# Binding a helical-repeat protein: what each change in a 63-residue minibinder does

The target is a MalT-like TPR region domain-containing protein from the Terrabacteria group; TPR repeats are pairs of packed helices that often serve as docking surfaces for other proteins. Nothing here is measured: the structures are computed models, and every effect described is read from how a structure prediction model scores the interface.

Target sequence: MIHFDELWDYNQPEQTEQKFIGIAEQVKDNGNLGYIAELWTQIARAQGLQGRFETANASLDRVLSLLKEKELPRAHIRYLLERGRVFNSSGHPAQAVPLFEEAWLLARFHAEPDYAVDAAHMLGIAEADAAARMAWNLRALDYAEKHPEAERWLGSLYNNIGWAQVEAGQLEQAYAMFGRALAFREQQGNEELINIAKWCRAKVLRLMGRVAEALEIQISLYHDAMQHKGPSGYNCEEIAECLLAAGRRDESREYFRKAYELLSQDVWLAGHEAERLARIGELAQ

Starting design: MIKEILKRFGYKNPEEFLNVLPSYGKTAFKALLEKGDEEKIIEFLKLFQEDRKFKVKEFLENN

Modelled complex:
Amino acid sequence: MIHFDELWDYNQPEQTEQKFIGIAEQVKDNGNLGYIAELWTQIARAQGLQGRFETANASLDRVLSLLKEKELPRAHIRYLLERGRVFNSSGHPAQAVPLFEEAWLLARFHAEPDYAVDAAHMLGIAEADAAARMAWNLRALDYAEKHPEAERWLGSLYNNIGWAQVEAGQLEQAYAMFGRALAFREQQGNEELINIAKWCRAKVLRLMGRVAEALEIQISLYHDAMQHKGPSGYNCEEIAECLLAAGRRDESREYFRKAYELLSQDVWLAGHEAERLARIGELAQ
Amino acid sequence: MIKEILKRFGYKNPEEFLNVLPSYGKTAFKALLEKGDEEKIIEFLKLFQEDRKFKVKEFLENN
Repeated sequence: MIHFDELWDYNQPEQTEQKFIGIAEQVKDNGNLGYIAELWTQIARAQGLQGRFETANASLDRVLSLLKEKELPRAHIRYLLERGRVFNSSGHPAQAVPLFEEAWLLARFHAEPDYAVDAAHMLGIAEADAAARMAWNLRALDYAEKHPEAERWLGSLYNNIGWAQVEAGQLEQAYAMFGRALAFREQQGNEELINIAKWCRAKVLRLMGRVAEALEIQISLYHDAMQHKGPSGYNCEEIAECLLAAGRRDESREYFRKAYELLSQDVWLAGHEAERLARIGELAQ
Repeated sequence: MIKEILKRFGYKNPEEFLNVLPSYGKTAFKALLEKGDEEKIIEFLKLFQEDRKFKVKEFLENN
């Protein structure tokens, strides 16, 4: 039996949808309702990633019909998750919240820890109140730390909590959280993710006023990147900000220039953070 | 014995508990009632109680 989840390409949701529909046609009469129901939840997810929310809801209505015919616990959990995601992505997070809350309950009850953390993590996004979002993120982290089947979530949870703590002015907590993220990424051995965690910690050090320590880390990342694909614009920006904060304005110009060149190529950032880019360009002079 | 289990968690009977569950949770709990699986009924009630306590705590701390 094909494990269709292995065919996911989140960067190509239209192609993924077509693959899943093809499988659905091949198995439509095989009597494995759980497999069929779960497959249609993922067809709906692919449709939602394309912004086709009406189509995604129709696919989920098909899943709901199957759930009324037979007890299908895992398909039920995935249905709740995907219907919740459609509500959240289509601008209706308040309607998504109760679906994710139920997915959290049922996933834990049915021993599906990965889906349980998925639900709790989505509550950390969909809840209207910032304190409620943090409480859910911390609850998700606590659960994931206790359940190895959900271990893949730990890095993202550490990262998301850390930035929320920065936004709340809780810089010492953010520094500690990104330290836990770094430790997790070091255990996985993915050098790119390790370097991202190091960058996050160094940025928090700068925000805390520990500029010399932050600069040392960012310079180390810069030189390491020069041995590979070159530094990111984000790395250059942080070096420049550290130098500026340290009163080393002349030195900072080169790094603001590099940051501006690299970051202005990012269409999303140019469209959404034009003032940030303008400041970087001004300081590059 | 199921009724007594529900009373231990503060519910008069299974119908009272079903009325506080969202429609999707009703399906799962009804299946447990049909099987008579008392250990799983207790487990379900403990998870629901834990979630309710979490939600009440969040409300009180943010209001």

The starting design is a small helical protein that sits mainly against two stretches of the target. The first is the helix carrying E102, W104, L105, R108 and F109. The second is the helical region from A131 to D142. A target loop residue, E71, lies at the edge.

Binder helix 4 supplies the middle of the modelled interface. Its F44 packs on target L105 and F109, L47 on R108 and F109, and F48 on L105. Beside them, E50 forms a salt bridge with R108, while D51 pairs with both R108 and R139 and hydrogen-bonds to W104. At one end, binder P22 and Y24 lie near E102 and H76, with K35 paired to E71. At the other, F54 packs on A135, W136 and R139, and K55 pairs with E101.

## 1. P22N

This variant replaces a loop proline with asparagine. In the parent sequence, here the starting design, P22 packs on target E102.

The variant is a poorer predicted binder, so P22 stays. N22 makes only slight contact with P98 and E102. A likely reason is that the polar side chain gives up proline's packing without gaining a hydrogen bond in return.

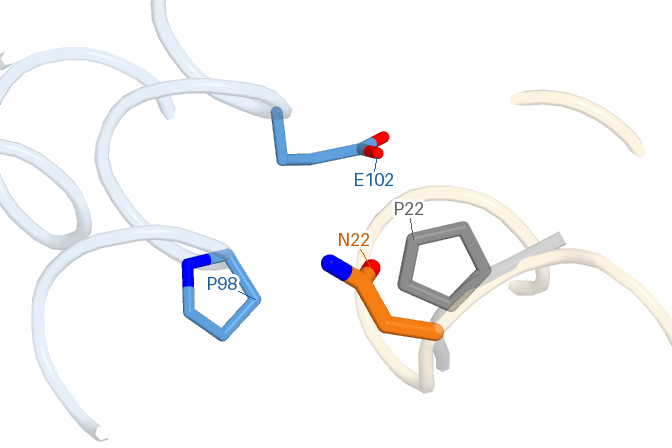
Close-up of P22N near target residues P98 and E102, with the old side chain in gray, the new one in orange and the target's residues in blue. Only one of the repeated predictions is pictured each time, with dashes for its possible hydrogen bonds; only those that persist from model to model count as bonds in the text.

## 2. F54N

F54 sits in the loop between binder helices 4 and 5, where its ring packs on target A135, W136 and R139. The edit puts a small polar asparagine there.

F54N scores below the parent sequence and is dropped. The model no longer places the binder with confidence, so there are no new contacts to interpret. The loss is consistent with asparagine being too small and polar to replace an aromatic ring on this patch.

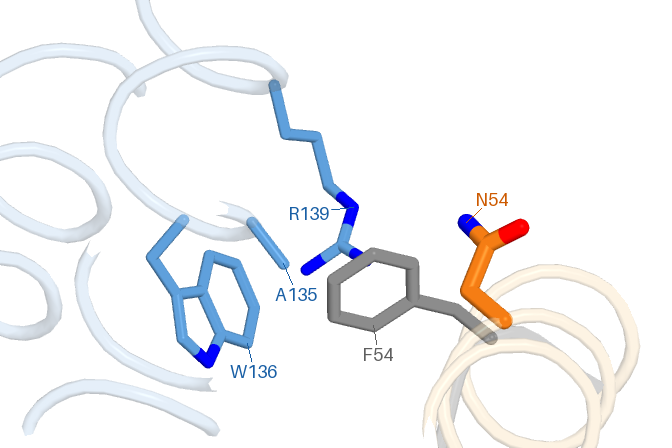
Close-up of F54N near target residues A135, W136 and R139.

## 3. K40R, F48Q, D51A

Three edits fall on helix 4. K40 packs on target F109, and K40R keeps its positive charge. F48 packs on L105, and F48Q makes it polar. D51 hydrogen-bonds to W104 and forms salt bridges with R108 and R139; D51A removes that acid.

Together they make a far poorer predicted binder, and the parent sequence is unchanged. The predicted binding arrangement becomes unreliable. Losing the negative charge that faces two arginines is a plausible contributor, but the three edits can't be separated.

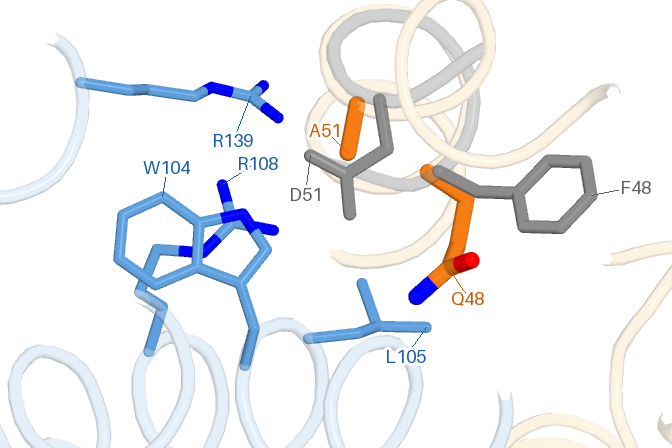
Close-up of D51A and F48Q, with the variant laid onto the earlier design's pose, near target residues W104, L105, R108 and R139.

## 4. A28M

A28 is on binder helix 3, facing the target but making only slight contact with L106. The edit swaps its methyl group for the longer, flexible, nonpolar side chain of methionine.

A28M is a better predicted binder and becomes the parent sequence. M28 now packs on L106 and F109. The gain comes despite losses at Y24, which gives up its hydrogen bond to Y79 and its packing on L99. The extra nonpolar contact probably outweighs them.

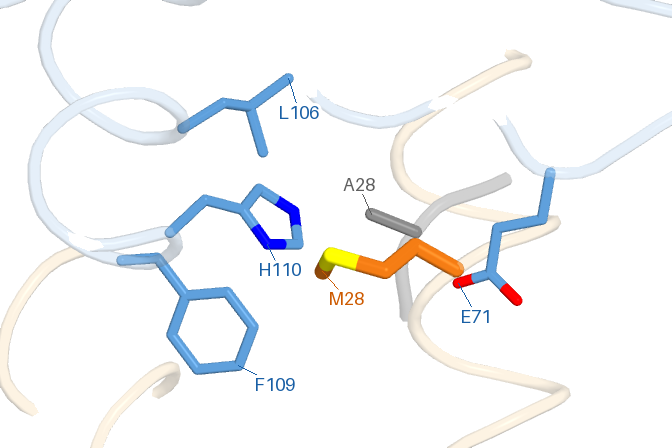
Close-up of A28M near target residues E71, L106, F109 and H110.

## 5. F44W, L47A, E50R

All three edits are on helix 4. F44 packs on target L105 and F109, and F44W enlarges the aromatic group. L47 packs on R108 and F109, and L47A trims it to a methyl. E50 now lies only loosely against R108 and R139, and E50R reverses its charge.

This variant scores far below the parent sequence, which stays as it is. No dependable pose remains. Placing an arginine near two target arginines should be repulsive, and L47A also removes nonpolar surface, but the result doesn't say which edit matters most.

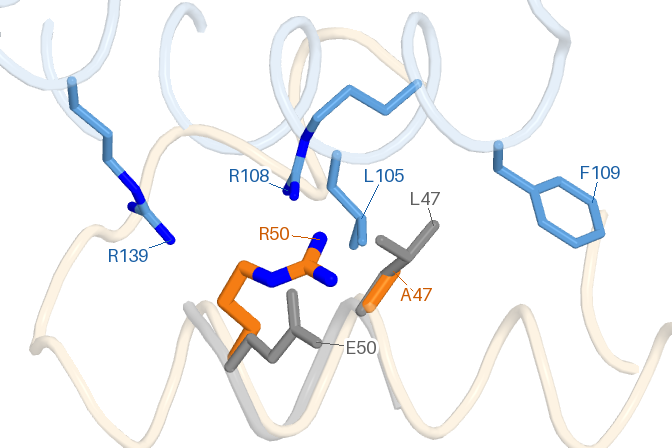
Close-up of E50R and L47A, with the variant laid onto the earlier design's pose, near target residues L105, R108, F109 and R139.

## 6. M28F, L47Y, K55Y

M28, carried forward from A28M, packs on target L106 and F109; M28F makes it aromatic. L47 packs on R108 and F109, and L47Y adds a ring and a hydroxyl. K55, in the loop before helix 5, forms a salt bridge with E101, which K55Y cannot keep.

The combination is a far poorer predicted binder and is not carried forward. Its placement on the target is too uncertain to read contacts from. Loss of the lysine's charge may contribute, though the bulkier side chains at 28 and 47 are equally open to blame.

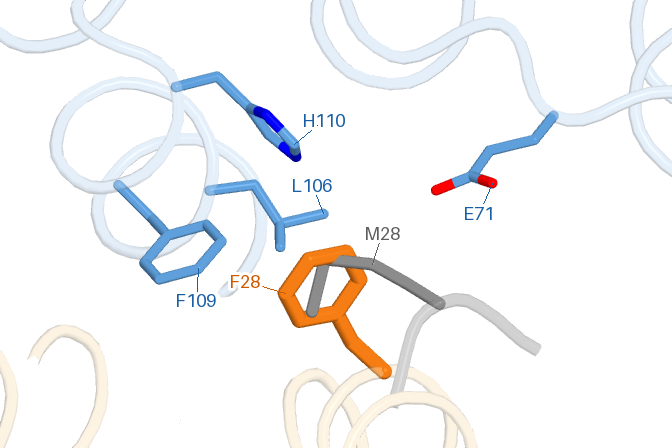
Close-up of M28F near target residues E71, L106, F109 and H110.

## 7. P22N, A31K, G36K

P22N returns, this time with two added lysines. P22 packs on target E102. A31, on helix 3, only grazes E71, and G36, in the loop after that helix, has no lasting contact with the target.

This variant scores far above the parent sequence and replaces it. N22 now hydrogen-bonds to E102, K31 forms a salt bridge with E71, and K36 still touches nothing consistently. The new charge pairing at K31 is a reasonable partial explanation. P22N did poorly alone in the starting design, so its value seems to depend on context, and the three contributions remain unseparated.

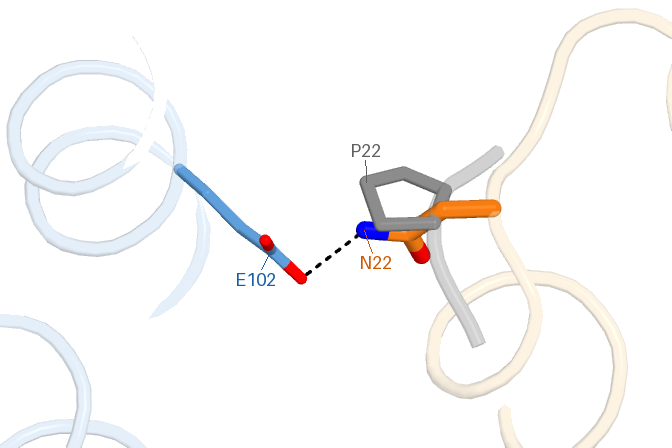
Close-up of P22N near target residue E102.

## 8. F44Y, D51K, E58V

F44 packs on target L105 and F109, and F44Y adds a hydroxyl to its ring. D51 hydrogen-bonds to W104 and pairs with R108 and R139; D51K reverses its charge. E58, on helix 5, lies loosely near A131, A132 and A135, and E58V makes it nonpolar.

The result is a far poorer predicted binder, so the parent sequence stands. The model can't settle on how this one docks. D51K probably hurts by setting a positive charge against two arginines, although the other edits may share in the loss.

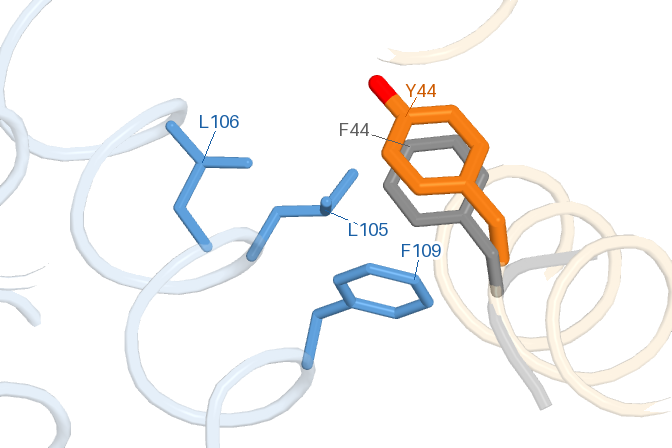
Close-up of F44Y near target residues L105, L106 and F109.

## 9. N22S, Y24I, F48R

N22 hydrogen-bonds to target E102, and N22S keeps a small polar group there. Y24, on helix 3, packs on H76 and L106; Y24I trades its ring for a branched aliphatic chain. F48 has slight contact with L105, and F48R makes it long and charged.

Scoring below the parent sequence, this variant is set aside. S22 keeps the hydrogen bond to E102, I24 packs on L64 and H76, and R48 still only skims L105. L47 gains packing on L105, but K31 loses its salt bridge with E71. That lost charge pair may explain part of the drop.

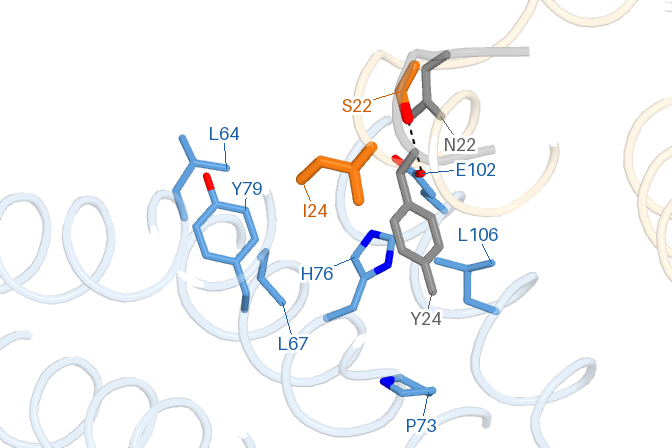
Close-up of Y24I and N22S near target residues L64, L67, P73, H76, Y79, E102 and L106.

## 10. L47M, E50Q, F54E

L47 packs on target R108 and F109, and L47M keeps it nonpolar. E50 forms a salt bridge with R108; E50Q removes the charge. F54 packs on A135, W136 and R139, and F54E replaces its ring with an acid.

This is a far poorer predicted binder, and the parent sequence is kept. The interface is no longer modelled reliably. Losing the ring at 54 is a likely factor, in line with F54N, but the set doesn't isolate it.

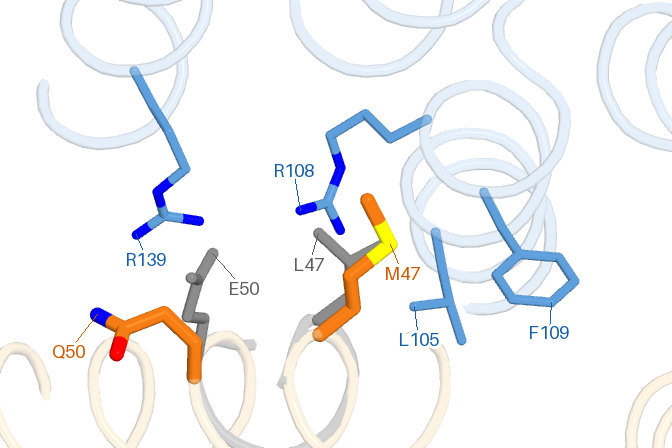
Close-up of L47M and E50Q near target residues L105, R108, F109 and R139.

## 11. F54D

Here F54 changes alone. The phenylalanine packs on target A135, W136 and R139, and aspartate offers a negative charge to R139 instead.

F54D scores far below the parent sequence and is rejected. The expected salt bridge does form: D54 pairs with R139 and packs against it. However, contact with A135 and W136 disappears, and D51 loses its own salt bridge with R139. The new charge pair apparently doesn't repay the lost aromatic packing.

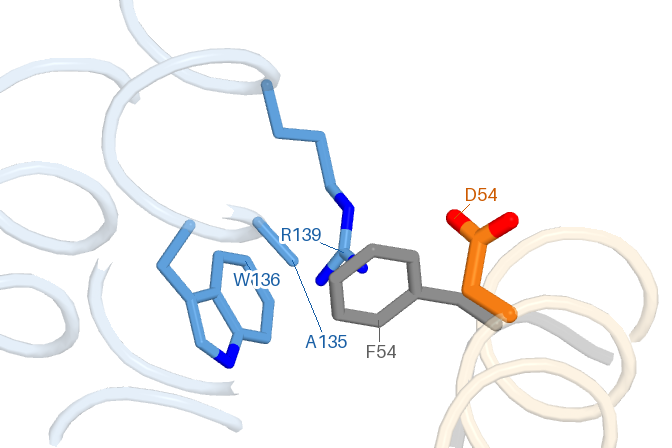
Close-up of F54D near target residues A135, W136 and R139.

## 12. E61K

E61 lies on helix 5 and has no steady contact with the target. The edit reverses its charge.

The predicted binding is essentially unchanged, and the parent sequence stays in place. K61 makes no steady contact either, which fits a position outside the interface.

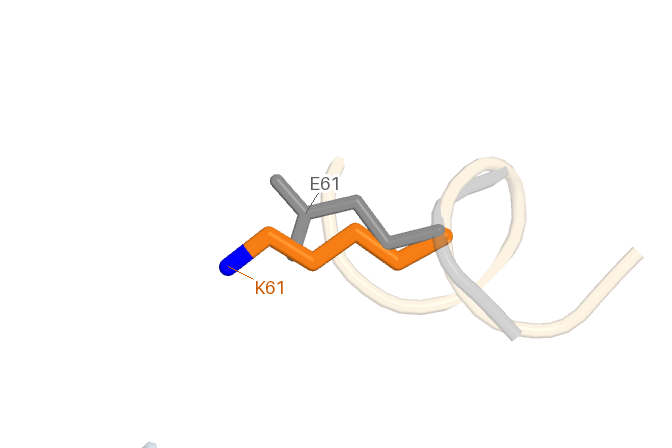
Close-up of E61K, with no target residue close enough to be drawn.

## 13. R8K

R8, on helix 1, is also away from the target. Lysine keeps its positive charge.

R8K scores level with the parent sequence and isn't adopted. K8 remains clear of the target, so a neutral result is unsurprising.

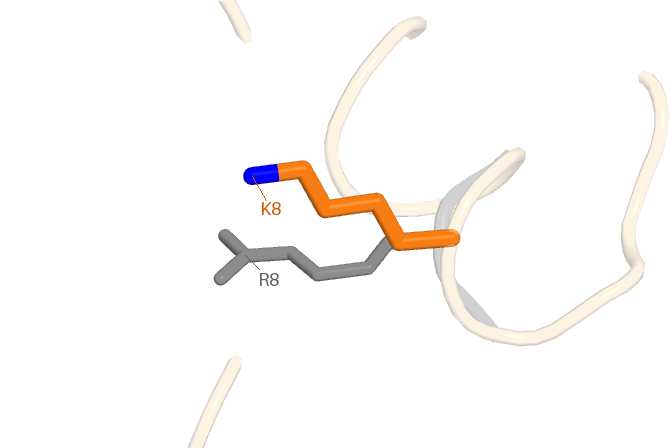
Close-up of R8K, with no target residue close enough to be drawn.

## 14. E50L, F54K, E58I

E50 forms a salt bridge with target R108, and E50L replaces it with a nonpolar chain. F54 packs on A135, W136 and R139; F54K puts a positive charge there. E58 lies loosely by A131, A132 and A135, and E58I makes it aliphatic.

The variant is a far poorer predicted binder and goes no further. Confidence in its docked position is lost. F54K both removes the ring and brings a positive charge near R139, a probable but unisolated cause.

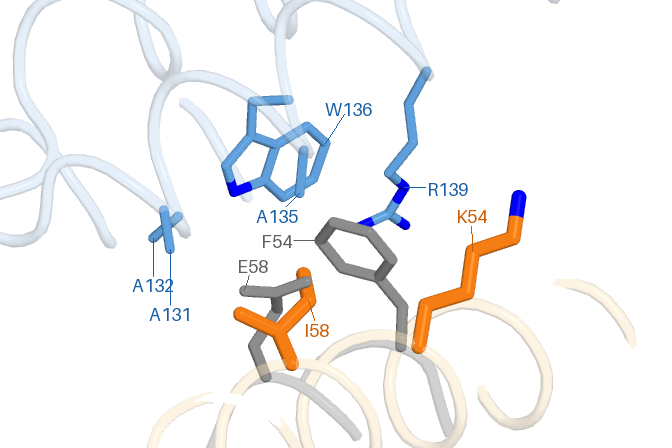
Close-up of F54K and E58I near target residues A131, A132, A135, W136 and R139.

## 15. N19K, E50D, E61K

N19, on helix 2, and E61, on helix 5, have no steady contact with the target, and both become lysine. E50 forms a salt bridge with target R108; E50D keeps the charge on a shorter side chain.

This variant scores above the parent sequence and takes its place. D50 makes no steady contact, and neither lysine reaches the target. V56 gains packing on A131, A132 and A135, while D51 loses its hydrogen bond to W104, F54 its packing on W136, and K55 its salt bridge with E101. E61K was neutral alone, but the contacts don't show whether N19K, E50D or the combination brings the gain.

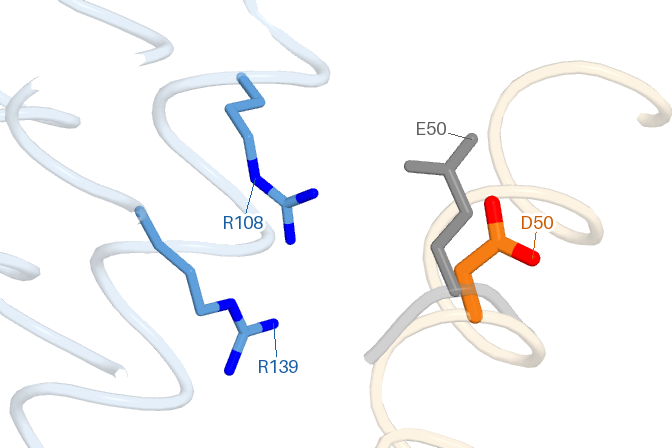
Close-up of E50D near target residues R108 and R139.

This last variant is the overall best, predicted to bind far better than the starting design.

Final design: MIKEILKRFGYKNPEEFLKVLNSYGKTMFKKLLEKKDEEKIIEFLKLFQDDRKFKVKEFLKNN

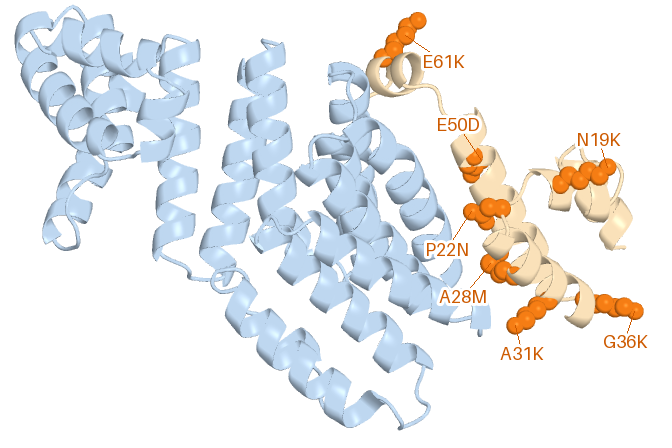
The whole final complex, with the target in pale blue, the binder in pale orange and the side chains that differ from the start as orange spheres.

## What this target wants from a binder

The predictions favor a nonpolar core around target L105, L106 and F109. In the final model, binder M28, L32, F44 and L47 all pack on F109. Methionine at 28 has the clearest support, since A28M helps alone. Replacements at 44 and 47 appear only in losing combinations, so keeping F44 and L47 is sensible but not proven.

Position 54 calls for an aromatic ring over A135 and R139. Asparagine and aspartate both lose there as single edits, and even a salt bridge doesn't rescue aspartate. Nearby, V56, F59 and L60 add nonpolar contacts along A131 to L138.

Charge should complement the target. D51 faces R108 and R139, and both variants that remove its acid fare far worse, though always alongside other edits. K31 suits E71. At 50, the salt bridge with R108 seems dispensable, because aspartate sits in the best design without it; arginine, glutamine and leucine appear only in losing sets.

Near E102, a polar residue at 22 can hydrogen-bond, but asparagine helps only in the right context. What the predictions most clearly advise against is giving up the ring at 54. Adding positive charge beside R108 and R139 also looks unwise, while single changes at 8 and 61, away from the target, matter little.